# Fitting an antibody to a mixed surface on a universal stress protein

A surface that mixes oily side chains, charges and exposed loop backbone poses a difficult chemical problem. A binder must displace water from all of them at once, and each kind of group needs a different replacement. The surface considered here belongs to a nucleotide-binding universal stress protein of the UspA family, from Alphaproteobacteria, and the binder is an antibody Fv.

Target sequence: MFRNILVSVDLEATFDWEKTFPTAVELAAQWSARLDVMTVIPDFGMSIVGQFFPRGYEQQMAHVVMERLRERADAALPAGMTVNHLVGEGNVYEAVLAMAEQRAVDLIVIGAHRPELRDYLLGPNAARVVRHATCSVLVVRHQ

Starting design: VH: QVQLVQSGAEVKKPGASVKVSCKASGYIPLSELIHWVRQAPGQGLEWMGYIVINFGYPKYNEKFKGKATMTSDTSASTAYMELSSLRSDDTAVYYCARYIGTRYSLRYWGQGTTVTVSS VL: DIVMTQSPSTLSASVGDRVTITCKASQSVSYSLAWYQQKPGKAPKLLISDADDLESGVPSRFSGSGSGTEFTLTISSLQPDDFATYFCQQYYGGIYTFGQGTKLEIK

All structures and binding outcomes described here are predicted by computation, not measured. Antibody residues carry the prefix H: for the heavy chain or L: for the light chain, while residues without a prefix belong to the target. Numbering runs sequentially along each chain. Each round modifies the working design, the best variant so far, and is judged against it.

## Round 1: H:S31L

The substitution H:S31L, in CDR-H1, is predicted to be very helpful. The starting design cannot be placed on the target with confidence, so the serine has no reliable contacts for comparison. The leucine settles among I41 on a strand, F44 on a loop, and M61 and V65 on a helix.

These four residues form a nonpolar patch. Serine is small and polar, whereas leucine has the reach and hydrocarbon surface to cover such a patch, and it probably gives the antibody an anchor. This variant becomes the working design.

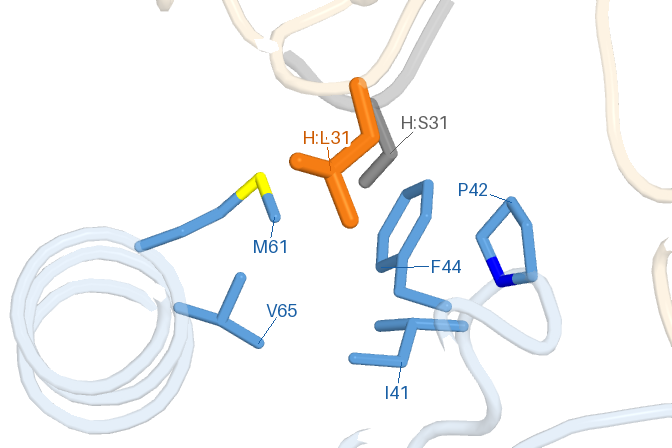
H:S31L is shown with the old side chain in gray, the new one in orange, and target residues I41, P42, F44, M61 and V65 in blue. Here and below, any dashes link polar atoms that lie close in one sampled model; only those that persist from model to model count as bonds in the text.

## Round 2: H:L33E and H:Y57H

Together, H:L33E in CDR-H1 and H:Y57H in CDR-H2 are predicted to be very harmful. H:E33 lies against P42 and F44, just as the leucine does. H:Y57 contacts target residues F44, Y57, E58 and M61 and hydrogen-bonds to E58, but the histidine retains only Y57 and M61. Elsewhere, H:T102 gains contact with V92.

A carboxylate pressed against nonpolar rings gives up water without receiving a polar partner, so the same neighbors can conceal a large penalty. That cost and the reduced packing in CDR-H2 may both contribute. Neither substitution is kept.

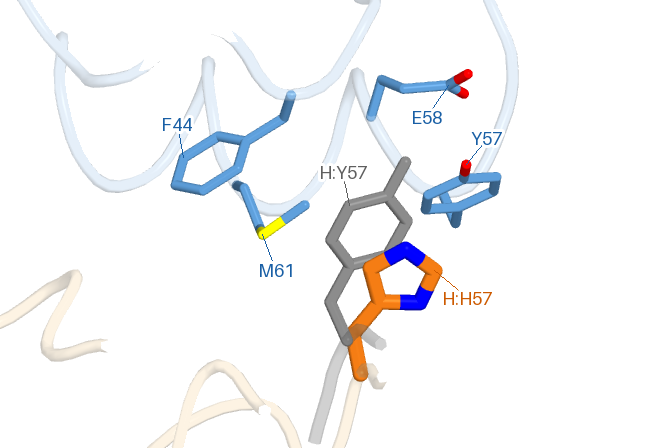
H:Y57H is shown beside target residues F44, Y57, E58 and M61.

## Round 3: L:D53T

On its own, L:D53T in CDR-L2 is predicted to be harmful. The aspartate forms a salt bridge with R114 and rests against P124, while the neutral threonine only grazes L117 and P124. In the heavy chain, H:L31 gains P42, but H:L33 loses F44, and H:Y57 loses both its packing and its hydrogen bond with E58.

The missing charge pair is a plausible cause, although the loosened heavy-chain contacts may also matter. The working design is unchanged.

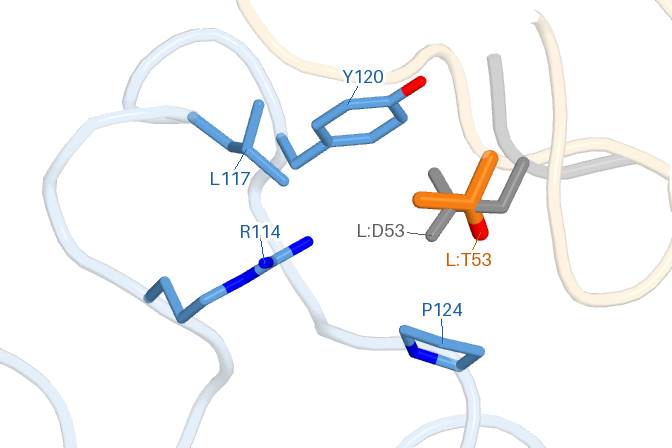
L:D53T appears with target residues R114, L117, Y120 and P124.

## Round 4: H:V52W and L:Y92N

Pairing H:V52W in CDR-H2 with L:Y92N in CDR-L3 is predicted to be harmful. The valine fits against F44 and M61, whereas the tryptophan meets I41, P42 and M61. L:Y92 lies along E94 and hydrogen-bonds to it, but the shorter asparagine finds no lasting partner.

The antibody also shifts on the target, separating H:L33 from P42 and F44 and breaking the hydrogen bond from L:S32 to N91. The bulky indole may force this movement, or the loss of the tyrosine may permit it. Both substitutions are discarded.

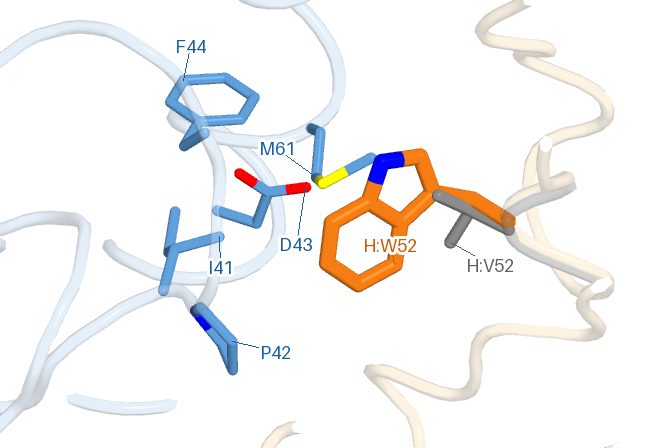
H:V52W is drawn among target residues I41, P42, D43, F44 and M61.

## Round 5: H:Y57L and H:R103D

The combination of H:Y57L and the CDR-H3 substitution H:R103D is predicted to be harmless, with no clear gain. The leucine still contacts target residues Y57, E58 and M61, but gives up F44 and the hydrogen bond to E58. H:R103 sits near the similarly charged R114, and the aspartate removes that repulsion without making a stable contact itself.

Meanwhile, H:T102 gains a hydrogen bond to N125 and H:L30 loses V65. The gains and losses may cancel, or each may be small. The working design stays as it is.

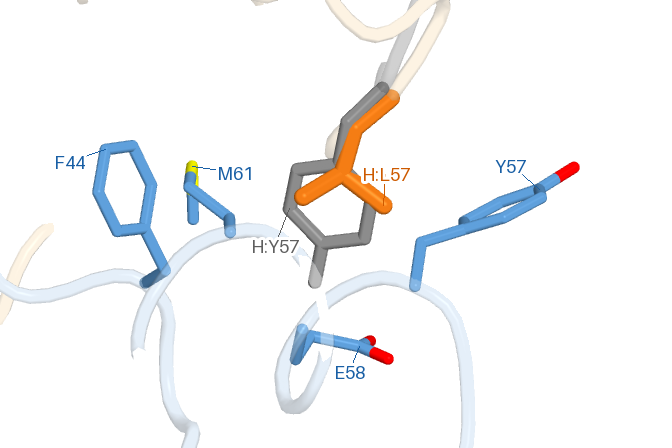
H:Y57L is shown with target residues F44, Y57, E58 and M61.

## Round 6: H:Y27E

In CDR-H1, H:Y27E is predicted to be neutral. The tyrosine lies against the loop residue E12 and hydrogen-bonds to it, while the glutamate makes no persistent contact. The backbone hydrogen bond from H:L30 to E12 also disappears, as H:T102 picks up V92 and H:Y104 picks up G90.

The tyrosine thus appears dispensable, perhaps because water can readily satisfy E12 in its place. The substitution is not carried forward.

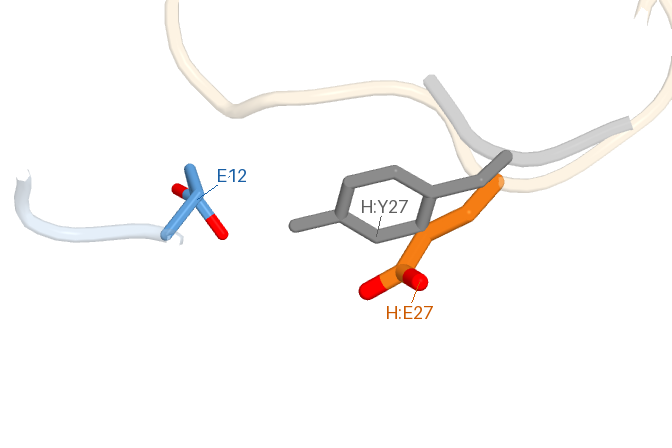
H:Y27E is shown near target residue E12.

## Round 7: H:G101A and L:Y31W

Introducing H:G101A in CDR-H3 with L:Y31W in CDR-L1 is predicted to be harmful. The glycine has only a glancing contact with D10, and the alanine an equally faint one with P115. The tryptophan keeps the tyrosine's contact with Y93 but exchanges R128 for H132.

H:Y50 and H:K59 gain hydrogen bonds to the backbone of D43, and H:L31 reaches P42. However, H:P29 parts from E12, and H:L30 loses both V64 and its backbone bond to E12. Either a less flexible CDR-H3 or a larger light-chain ring could cause this rearrangement. The pair is set aside.

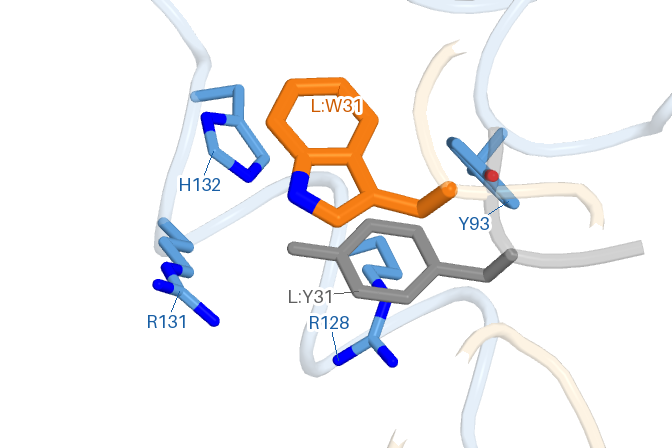
L:Y31W appears beside target residues Y93, R128, R131 and H132.

## Round 8: H:T102Q and L:D53T

H:T102Q in CDR-H3, combined with L:D53T, is predicted to be helpful. H:T102 simply rests against D10. The glutamine contacts both D10 and V92, makes backbone hydrogen bonds with D10 and N125, and hydrogen-bonds to the backbone of V40. L:T53 again gives up the salt bridge, only brushing R114 and P124.

Because L:D53T alone is predicted to harm this same working design in round 3, the benefit can be assigned to H:T102Q. Its longer side chain probably carries an amide to backbone groups that threonine cannot reach. Both substitutions enter the working design.

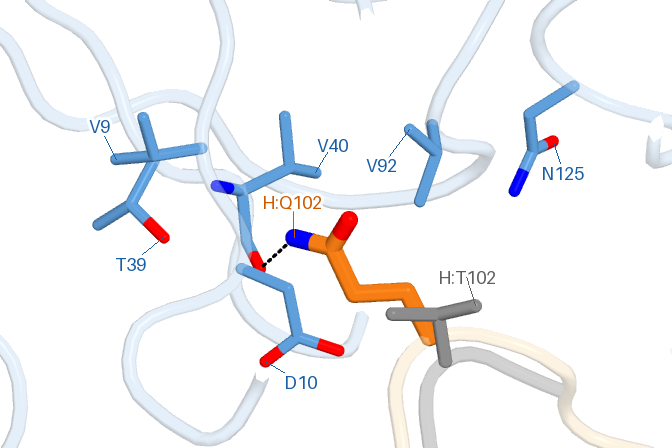
H:T102Q is drawn with target residues V9, D10, T39, V40, V92 and N125.

## Round 9: H:Y27N and H:P58T

The substitutions H:Y27N in CDR-H1 and H:P58T in CDR-H2 are jointly predicted to be helpful. The asparagine abandons the tyrosine's packing and hydrogen bond with E12, and neither H:P58 nor H:T58 engages the target consistently. The only added contact is between L:T53 and P124.

These contacts do not readily explain the result. An effect on loop shape is possible, but neither substitution can be credited separately. Both are carried forward.

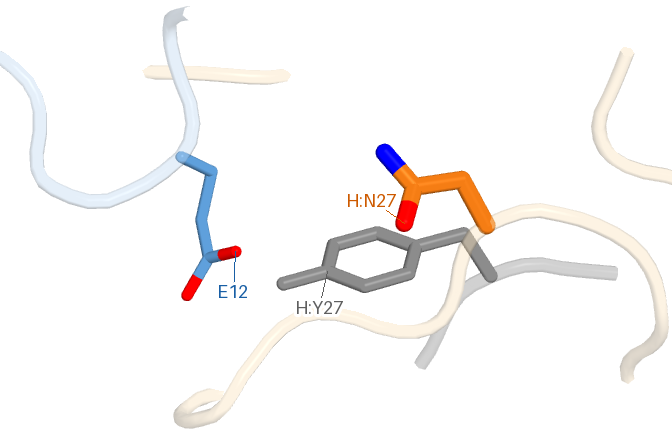
H:Y27N is shown with target residue E12.

## Round 10: H:Y57F and L:S30T

H:Y57F and the CDR-L1 substitution L:S30T are predicted to make little difference together. In the current working design, H:Y57 contacts F44 and M61 and hydrogen-bonds to the F44 backbone. Phenylalanine preserves the packing without the bond. L:S30 hydrogen-bonds to Y93, whereas threonine only skims N91, Y93 and E94.

Losing two hydrogen bonds at no evident cost suggests that neither is essential. The working design is retained.

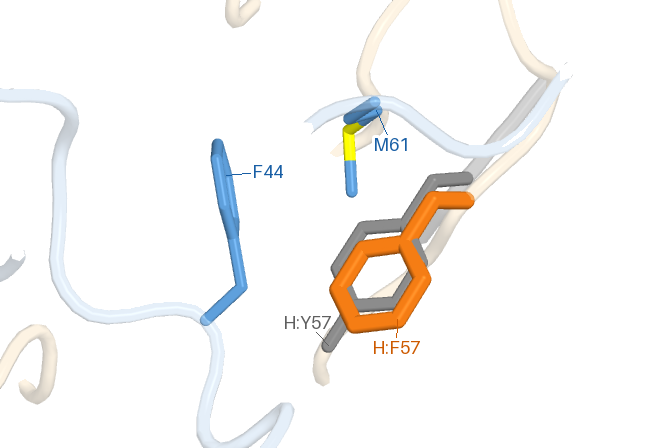
H:Y57F appears with target residues F44 and M61.

## Round 11: H:P29A

H:P29A in CDR-H1 is predicted to be harmless, leaving the design about level. Proline and alanine both lie against E12. A small nonpolar side chain seems sufficient here, with little need for the rigidity of the proline ring. The substitution is not adopted.

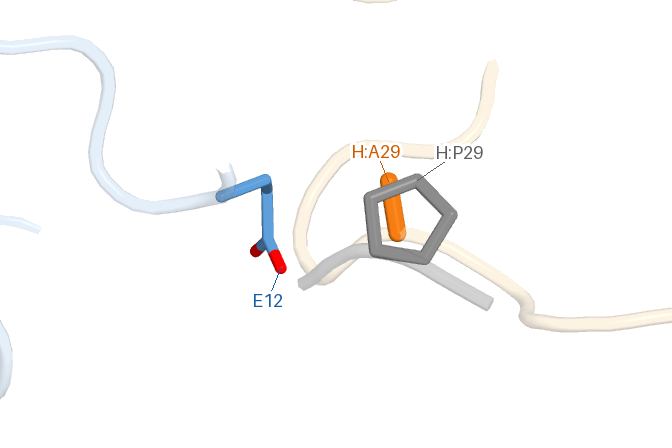
H:P29A is drawn beside target residue E12.

## Round 12: H:G101Y and L:T53I

Combining H:G101Y with L:T53I is predicted to be harmful. The tyrosine turns the glycine's faint touch on D10 into fuller packing, and the isoleucine rests on P124 as the threonine does.

The contacts offer no clear explanation. Both replacements of H:G101 occur in unfavorable variants, which hints that the loop needs glycine's small size or backbone freedom, but each comes with a second substitution. Neither change is kept.

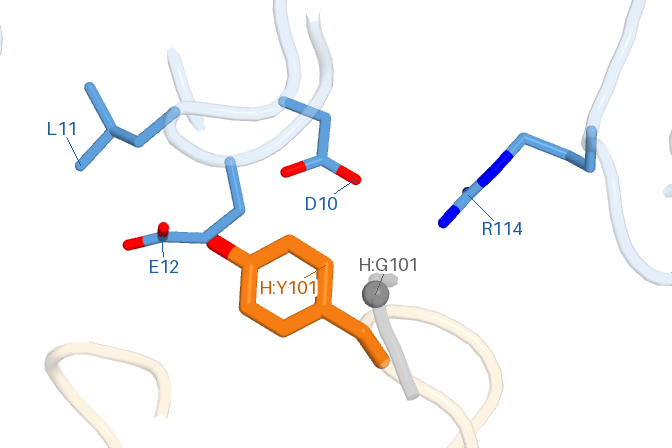
H:G101Y is shown among target residues D10, L11, E12 and R114.

## Round 13: H:F55V

The single substitution H:F55V in CDR-H2 is predicted to be harmful. Phenylalanine spans M61 and V64, about one helical turn apart, while valine reaches only M61. H:P29 also loses E12, H:L31 loses I41 and H:V52 loses F44. H:Y99 gains P42, but H:R103 comes close to the positive charge of R114.

The large ring probably both covers the helix and helps seat its neighbors on the nonpolar patch. The working design keeps H:F55.

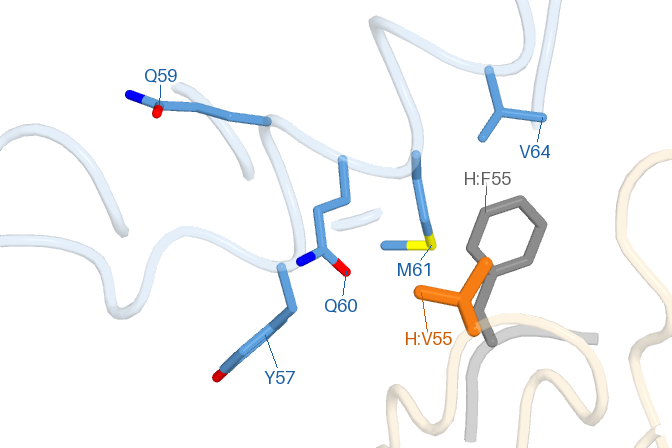
H:F55V appears with target residues Y57, Q59, Q60, M61 and V64.

## Round 14: H:L30H and H:Y99W

Taken together, H:L30H in CDR-H1 and H:Y99W in CDR-H3 are predicted to be harmful. The leucine lies across V64, V65 and R68. Histidine keeps the backbone bond to E12, contacts L11 and R68, and hydrogen-bonds to R68, but leaves both valines. H:W99 sits against P42, which the tyrosine scarcely reaches, and H:Q102 adds hydrogen bonds to T39 and the V9 backbone.

The new polar contacts may fail to repay the lost packing on the valines, though the tryptophan's bulk could also be responsible. The working design is unchanged.

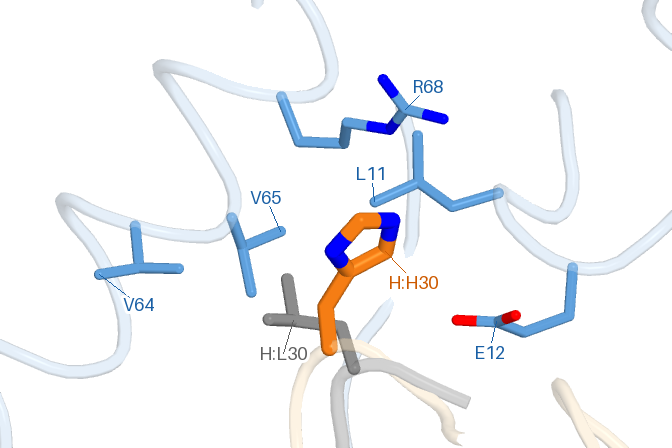
H:L30H is drawn with target residues L11, E12, V64, V65 and R68.

## What the target asks of a binder

The best design overall comes from round 9 and carries H:Y27N, H:S31L, H:P58T, H:T102Q and L:D53T. It is predicted to be far better than the start, and its interface is modelled with confidence.

Final design: VH: QVQLVQSGAEVKKPGASVKVSCKASGNIPLLELIHWVRQAPGQGLEWMGYIVINFGYTKYNEKFKGKATMTSDTSASTAYMELSSLRSDDTAVYYCARYIGQRYSLRYWGQGTTVTVSS VL: DIVMTQSPSTLSASVGDRVTITCKASQSVSYSLAWYQQKPGKAPKLLISDADTLESGVPSRFSGSGSGTEFTLTISSLQPDDFATYFCQQYYGGIYTFGQGTKLEIK

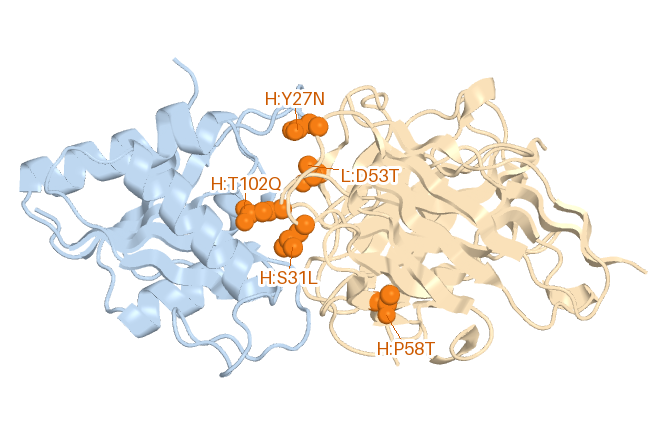
The final complex is shown with the target in pale blue, the binder in pale orange, and side chains that differ from the start as orange spheres.

Above all, the predictions favor nonpolar coverage of I41, P42, F44, M61, V64 and V65. The clearest evidence supports a leucine at H:31 and a large ring at H:55. H:L30, H:L33, H:Y50, H:V52 and H:Y57 complete the cover, with leucine or phenylalanine also tolerated at H:57 in the pairs tested.

They also favor a long, neutral amide at H:102, where glutamine engages D10, V40 and N125. Around it, H:R103 pairs with E116, L:D52 pairs with R128, and the tyrosines L:Y31 and L:Y92 meet Y93 and E94. L:T53 is present without evidence of a benefit of its own, while H:27 and H:29 accept change.

The predictions argue against small polar or shortened side chains at the anchoring positions H:31 and H:55. Less certainly, because these changes come in pairs, they disfavor charge or polarity at H:33 and H:30, extra bulk at H:52, H:101 and L:31, and loss of the tyrosine at L:92. Additional hydrogen bonds appear to be a poor trade when they cost close packing on the nonpolar patch.